User: The target is asparagine synthetase B.

Target sequence: MKRLFALSALVLTMVFTTNATAQKFPGLDKSPADIASQPSSYKISKKNIRVVYSRPQLKGRLVKDLAPAGKVWRTGANEAAEITFYADTNFGGKKVTAGTYSLFSIPGDKQWTVILNKNLNQWGAYSYEEDADVVRVTGKVSKNKESLEAFSITFTDTDMVMGWGTTLVSVPYAVSM

Starting binder: MLKEFSVVLFNGHNEDEYDVIDKALEVLAERYGLKGLTHAPLDVSMKPAEGGVYLFIKVKVEV

Here is the predicted structure of the unmutated complex.
């Protein structure tokens, strides 16, 4: 009788002494990654263009201070934005072969220069190399009636539109086929 | 006379770089008694590190 209880207590003790290691994960990013697609409708799954980018917030700051004129800018936060064309595309009046490119910007007053660059996986613009540029195109500046707190990219039927604060930058596109 | 002031701050992988830069400007303003840094041109460089990057933030201001 006493030997059976001692064995049961030993088994219970062994069960409670197992160790487990929890997998560690990064915390949520304060400038979260997001996807903009062409077509933008959630009803259409076949996409011609996809932009992966991170979305910084103004937090009372000015766009001109966060994305200064004349300097190459990552087009968002964290890693430089990346754009994928699944078919050959006329982007800003230039022919672009299907593929993935880093998307940099040079802010300006009436227009921005929008840059497709073949070097991927760039943190910010710190390692930007002009020699790897594929195309440079013009984005037209306009004003939004509302201020956009978070940097935003969307596609209309005719343009890729970037917005932050009251600044809008539009680059026309036409997908082949 | 333009003088250069600098600070190094860590930007963790999940932190907003613009928030780190704002903190850097506050540190510079307090440490050196500087004003008008909100719109000052910045020279920012980066070095990779464990769990993020070090940001080297420099300003040139009239003193």
């Amino acid at each position: 009788m006493k030997r059976l209880f001692a064995l049961s207590a030993l088994v219970l003790t062994m069960v409670f002494t197992t160790n487990a290691t929890a997998q560690k994960f990064p915390g949520l990013d304060k400038s979260p990654a997001d996807i903009a697609s062409q077509p933008s409708s959630y009803k259409i799954s076949k996409k011609n263009i996809r932009v992966v980018y991170s979305r910084p917030q103004l937090k009372g700051r000015l766009v001109k201070d966060l994305a200064p004129a004349g300097k190459v800018w990552r087009t968002g936060a964290n890693e430089a934005a990346e754009i994928t064309f699944y078919a050959d595309t006329n982007f800003g009046g230039k022919k672009v072969t299907a593929g993935t490119y880093s998307l940099f910007s040079i802010p300006g007053d009436k227009q921005w220069t929008v840059i497709l660059n073949k070097n991927l996986n760039q943190w910010g613009a710190y390692s930007y190399e002009e020699d790897a540029d594929v195309v440079r195109v013009t984005g037209k500046v306009s004003k939004n009636k509302e201020s956009l707190e978070a940097f935003s990219i969307t596609f209309t039927d005719t343009d890729m539109v970037m917005g932050w604060g009251t600044t809008l930058v539009s680059v026309p596109y036409a997908v082949s086929m | 006379m333009l003088k250069e002031f600098s600070v190094v701050l860590f930007n963790g992988h999940n932190e907003d770089e613009y928030d780190v830069i704002d903190k850097a400007l506050e540190v510079l303003a307090e440490r050196y008694g500087l004003k008008g840094l909100t719109h000052a041109p910045l020279d920012v460089s980066m070095k990779p590190a464990e769990g993020g990057v070090y940001l080297f933030i420099k300003v040139k201001v009239e003193v």

All structures and changes in binding here are predictions, not measurements.

Is the binder's H13F variant worth synthesizing for tighter binding?

Reply: No, it is predicted to bind far worse. The binder's loop residue His13 only grazes target Asp29 and Trp123, which hardly explains why Phe leaves no reliable docking. The starting design remains the parent, the best so far.

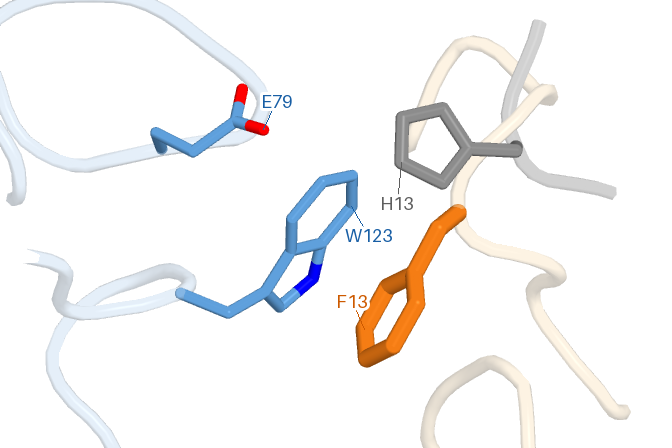
H13F, with the old side chain gray, the new one orange, and target Glu79 and Trp123 blue. Each close-up shows one of several predicted models, with close polar atoms joined by dashes; the text counts only contacts that most of the models share.

User: Does N11A/H13F/E26K gain or lose affinity?

Reply: It gains predicted affinity and becomes the parent. Phe13 now rests against target Trp123, which also hydrogen-bonds to binder Glu17. Ala11 and Lys26 make no lasting target contact. Since H13F fails alone, context evidently matters, and no single mutation earns the credit.

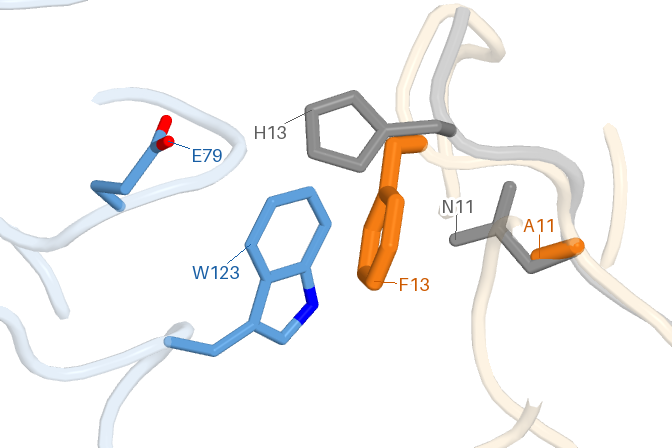
H13F and N11A with target Glu79 and Trp123.

User: Is binding lost with F13P?

Reply: Yes, predicted binding declines. Proline gives up the packing on target Trp123, and binder Asn14 loses its backbone hydrogen bond with target Lys30. Proline's rigidity may distort the loop.

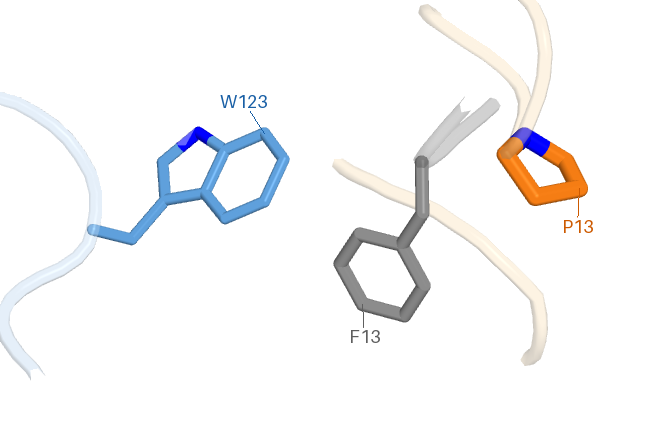
F13P with target Trp123.

User: Does F13M push affinity up or down?

Reply: Down, as modelled. Methionine only brushes target Asp29 and misses Trp123. Together with proline, this suggests that the parent benefits from an aromatic ring against the tryptophan.

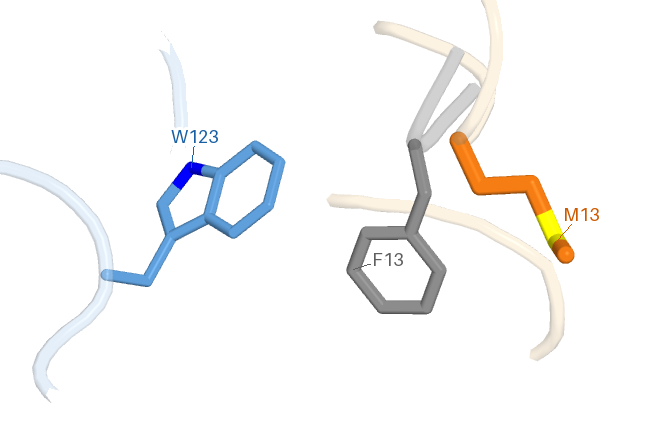
F13M with target Trp123.

User: Assess whether E17V damages binding.

Reply: It does; predicted binding suffers badly. Glu17, on the binder's helix, forms a salt bridge with target Arg74 and hydrogen-bonds to Trp123 and Tyr126. Valine's short, nonpolar side chain can do neither, and no credible complex emerges.

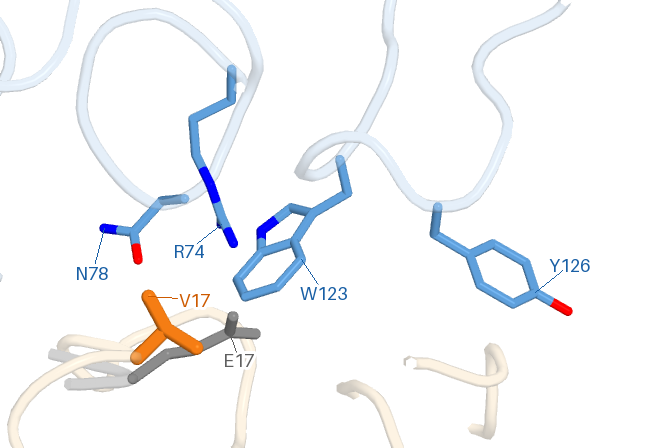
E17V with target Arg74, Asn78, Trp123 and Tyr126.

User: Is Y18M worth making for tighter binding?

Reply: No, it is expected to bind far worse. The helix's Tyr18 nestles among target Pro56, Arg61, Leu66 and Trp164, hydrogen-bonding to Trp73 and the Leu66 backbone. Methionine has neither ring nor hydroxyl, and the binder's placement becomes uncertain.

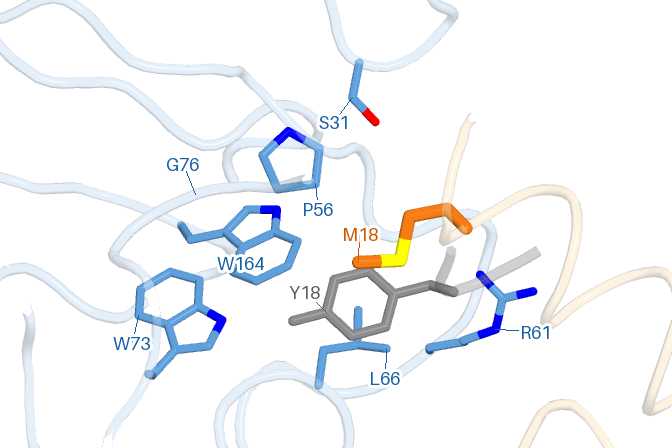
Y18M with target Pro56, Arg61, Leu66, Trp73 and Trp164.

User: Does D19Q gain or lose affinity?

Reply: It loses much of its predicted affinity. Asp19, also on the helix, forms salt bridges with target Lys59 and Arg61. Neutral glutamine yields no dependable pose, suggesting that this basic patch needs a negative partner.

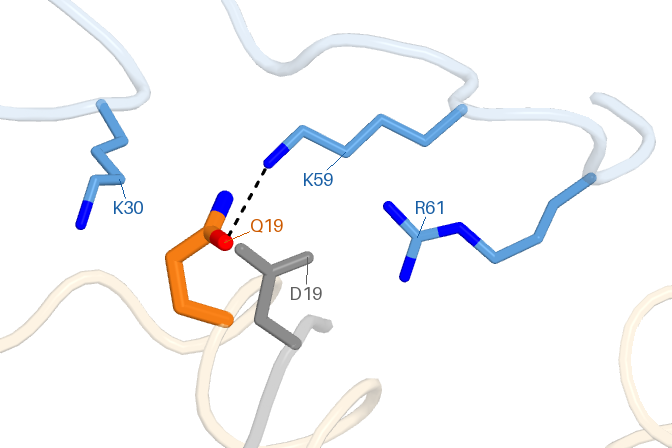
D19Q with target Lys30, Lys59 and Arg61.

User: Is binding lost with Y18F?

Reply: Yes, predicted binding falls sharply. The ring still meets target Arg61 and Leu66, but the hydrogen bonds go, along with the packing against Pro56 and Trp164. Only the hydroxyl is removed, so it probably seats the ring in this pocket.

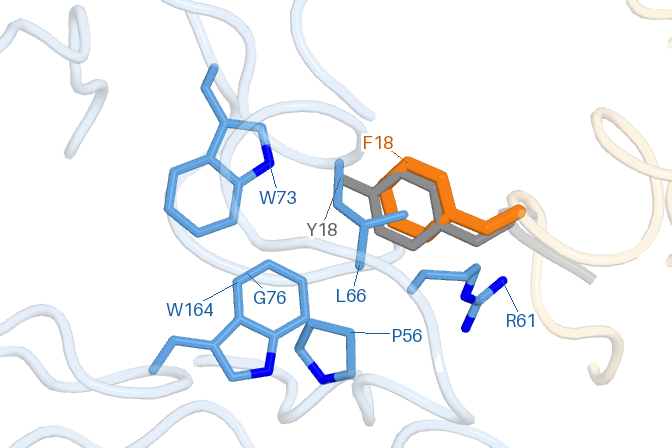
Y18F with target Pro56, Arg61, Leu66, Trp73 and Trp164.

User: Which way does D16H push affinity?

Reply: Far down, in the prediction. The binder's loop residue Asp16 hydrogen-bonds to target Ser31 and pairs with Arg61. Histidine is bulkier and lacks the negative charge, which may be why no convincing complex forms.

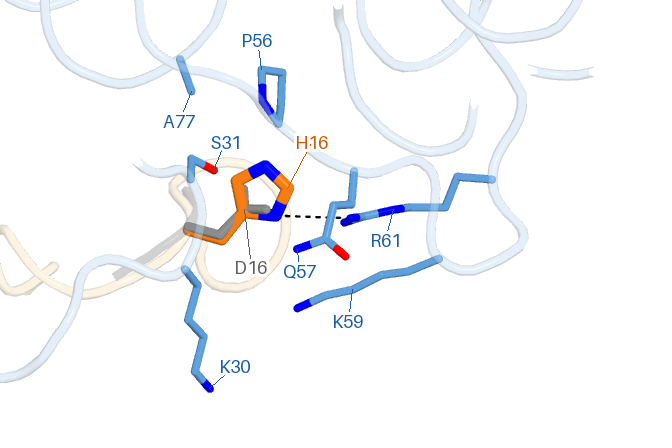
D16H with target Ser31, Lys59 and Arg61.

User: Does M46G damage binding?

Reply: It doesn't; predicted binding improves, making this the parent. Met46, on the binder's second strand, lies against target Tyr126, which glycine scarcely reaches. Binder Leu55 now packs there, and binder Thr38 meets target Asp65. Removing bulk may let the sheet settle differently.

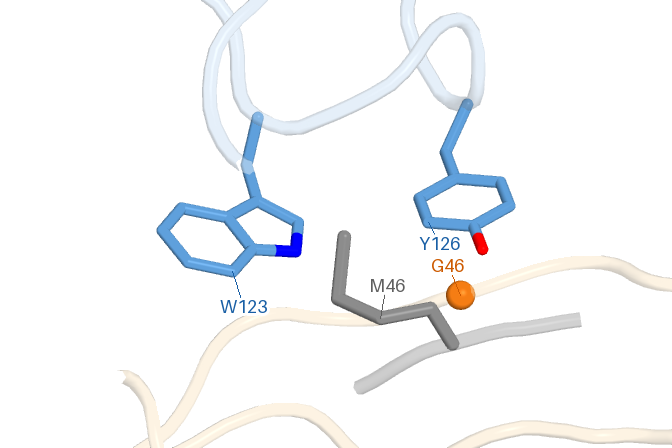
M46G with target Trp123 and Tyr126.

User: Is E15D/H39Q/G46M worth synthesizing?

Reply: No, it is predicted to bind far worse. In the binder's loops, Asp15 skims target Lys30 and Asn78 as glutamate does, while Gln39 loses histidine's contact with target Leu66. Met46 returns to target Tyr126, and binder Thr38 leaves target Asp65. This round cannot separate the three effects.

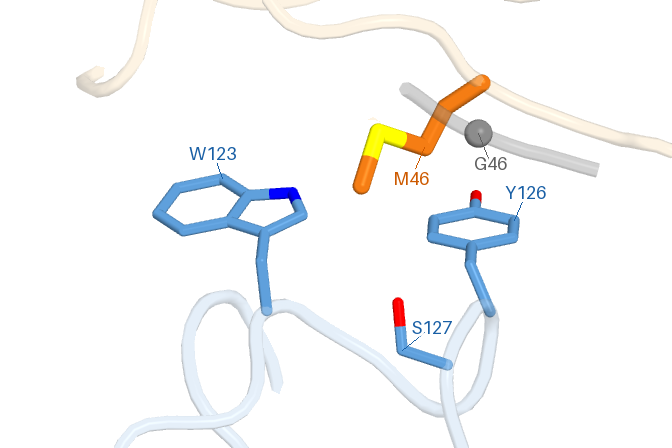
G46M with target Trp123, Tyr126 and Ser127.

User: Does H39Q alone gain or lose affinity?

Reply: It loses predicted affinity. Glutamine trades packing against target Leu66 for glancing contact with Gly60 and Leu62. The binder shifts, breaking its hydrogen bonds from Asn14 to target Lys30 and from Glu17 to target Trp123. Histidine's ring may help hold the orientation.

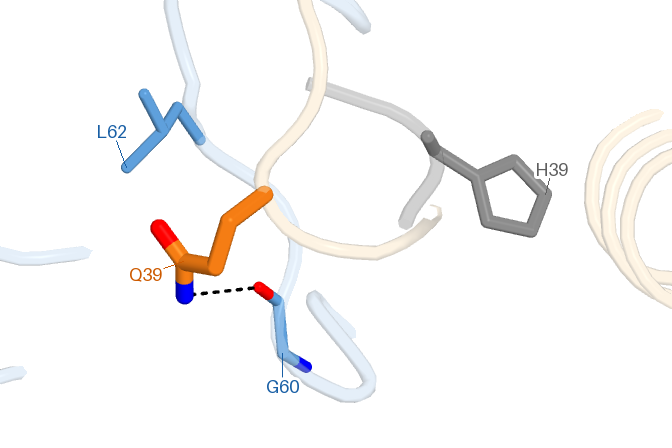
H39Q with target Gly60 and Leu62, the old binder superimposed on the new pose.

User: Is binding lost with E15D/L28F/G46M?

Reply: No, predicted binding is roughly preserved, and the parent stays. Asp15 remains peripheral, the helix's Phe28 makes no lasting target contact, and Met46 replaces binder Leu55 against target Tyr126. This points toward H39Q in the earlier E15D/H39Q/G46M loss, although L28F could be compensating here.

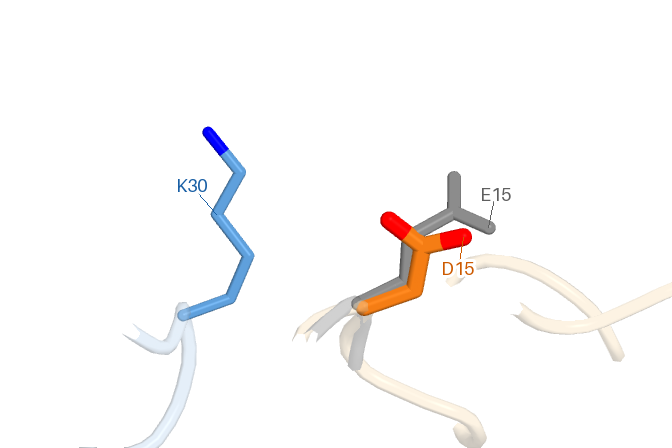
E15D with target Lys30.

User: Does S6T move affinity up or down?

Reply: Steeply down, as computed. Neither residue on the binder's first strand engages the target, yet binder Asn14 loses target Asp29 and Lys30, and binder Tyr18 loses target Pro56. The contacts don't reveal how the effect travels.

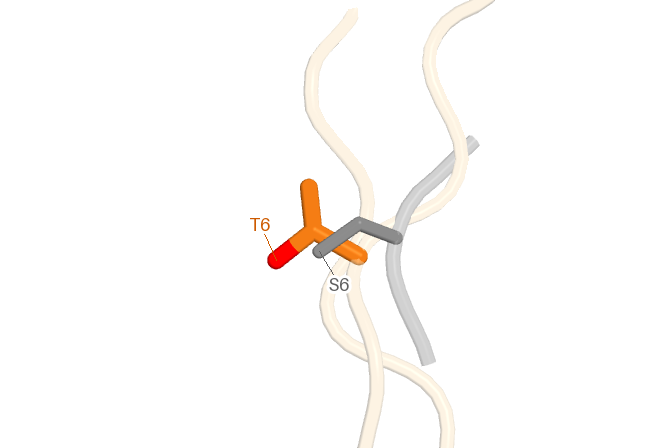
S6T, with no target residue near enough to draw.

User: Assess whether K23E damages binding.

Reply: It does; predicted binding suffers greatly. This helix position has no persistent target contact with either charge, but binder Asn14 and Tyr18 lose the same contacts as with S6T. Another acid near binder Asp19 and Asp22 might unsettle the helix, though that is conjecture.

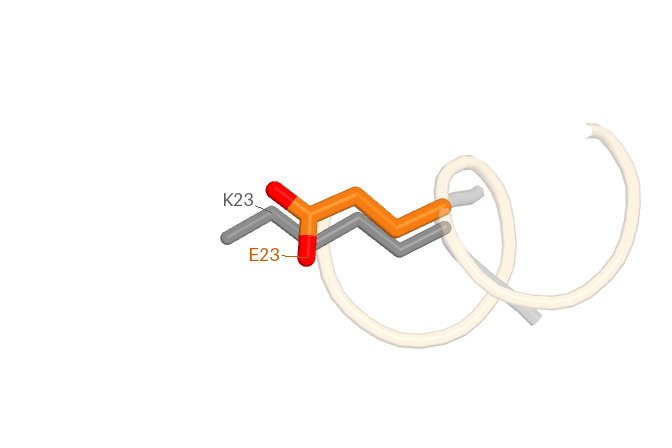
K23E, with no target residue near enough to draw.

User: Is A29K worth making for tighter binding?

Reply: Yes, it is predicted to bind better, and it becomes the parent. Neither alanine nor lysine at this helix position holds onto the target. Binder Thr38 gains a hydrogen bond to target Asp65, so the benefit appears indirect.

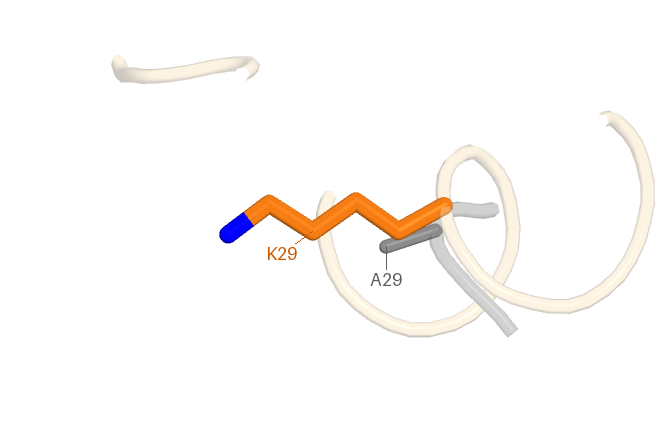
A29K, with no target residue near enough to draw.

User: Does T38N gain or lose affinity?

Reply: It loses heavily in the prediction. The loop's Thr38 both touches and hydrogen-bonds to target Asp65, while asparagine does neither, and neighboring binder His39 leaves target Leu66. Polarity alone seems insufficient; threonine's shape and hydroxyl placement probably matter.

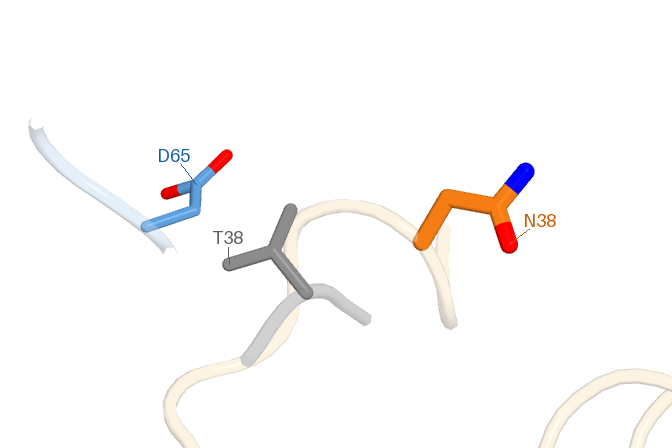
T38N with target Asp65.

User: Is binding lost with T38N/P48V/L55W?

Reply: Yes, predicted binding drops severely, with no trustworthy pose. In the parent, Thr38 holds target Asp65, while the strand residues Pro48 and Leu55 respectively graze target Trp123 and press against Tyr126. Tryptophan might crowd that surface, but T38N alone is already very damaging, so the other mutations cannot be judged.

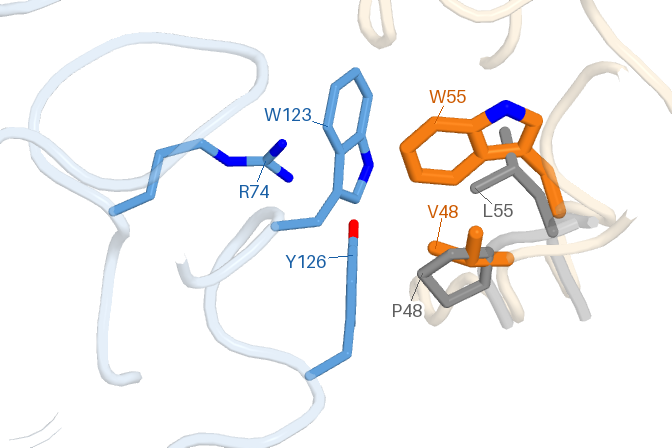
L55W and P48V with target Arg74, Trp123 and Tyr126.

User: Which design is best overall?

Reply: The one carrying N11A/H13F/E26K/A29K/M46G. It is predicted to bind far better than the start, with a confidently modelled interface.

Final binder: MLKEFSVVLFAGFNEDEYDVIDKALKVLKERYGLKGLTHAPLDVSGKPAEGGVYLFIKVKVEV

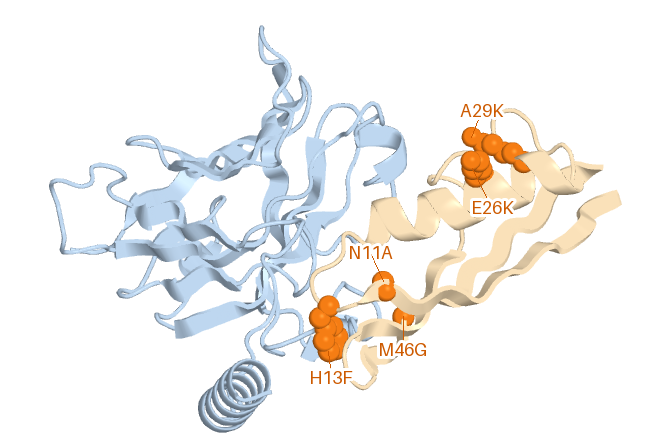
The final complex, with the target pale blue, the binder pale orange, and side chains that differ from the start as orange spheres.

User: What does this target want from a binder?

Reply: The predictions favor a tyrosine set among acids. Binder Tyr18 needs its ring and hydroxyl for the target pocket formed by Pro56, Leu66, Trp73 and Trp164. Binder Asp16, Asp19 and the untested Asp22 complement the target's Lys59 and Arg61 patch, while binder Glu17 links target Arg74, Trp123 and Tyr126.

Around that core, they favor aromatic Phe13 against target Trp123, when accompanied by N11A/E26K, and a small residue at binder position 46, with Leu55 covering target Tyr126. Binder Thr38 and His39 supply a hydroxyl and a ring for target Asp65 and Leu66.

They disfavor neutralizing the interface acids, trimming Tyr18, or putting amide side chains at binder positions 38 and 39. Positions outside the interface also deserve care: A29K improves predicted binding, whereas S6T and K23E sharply weaken it.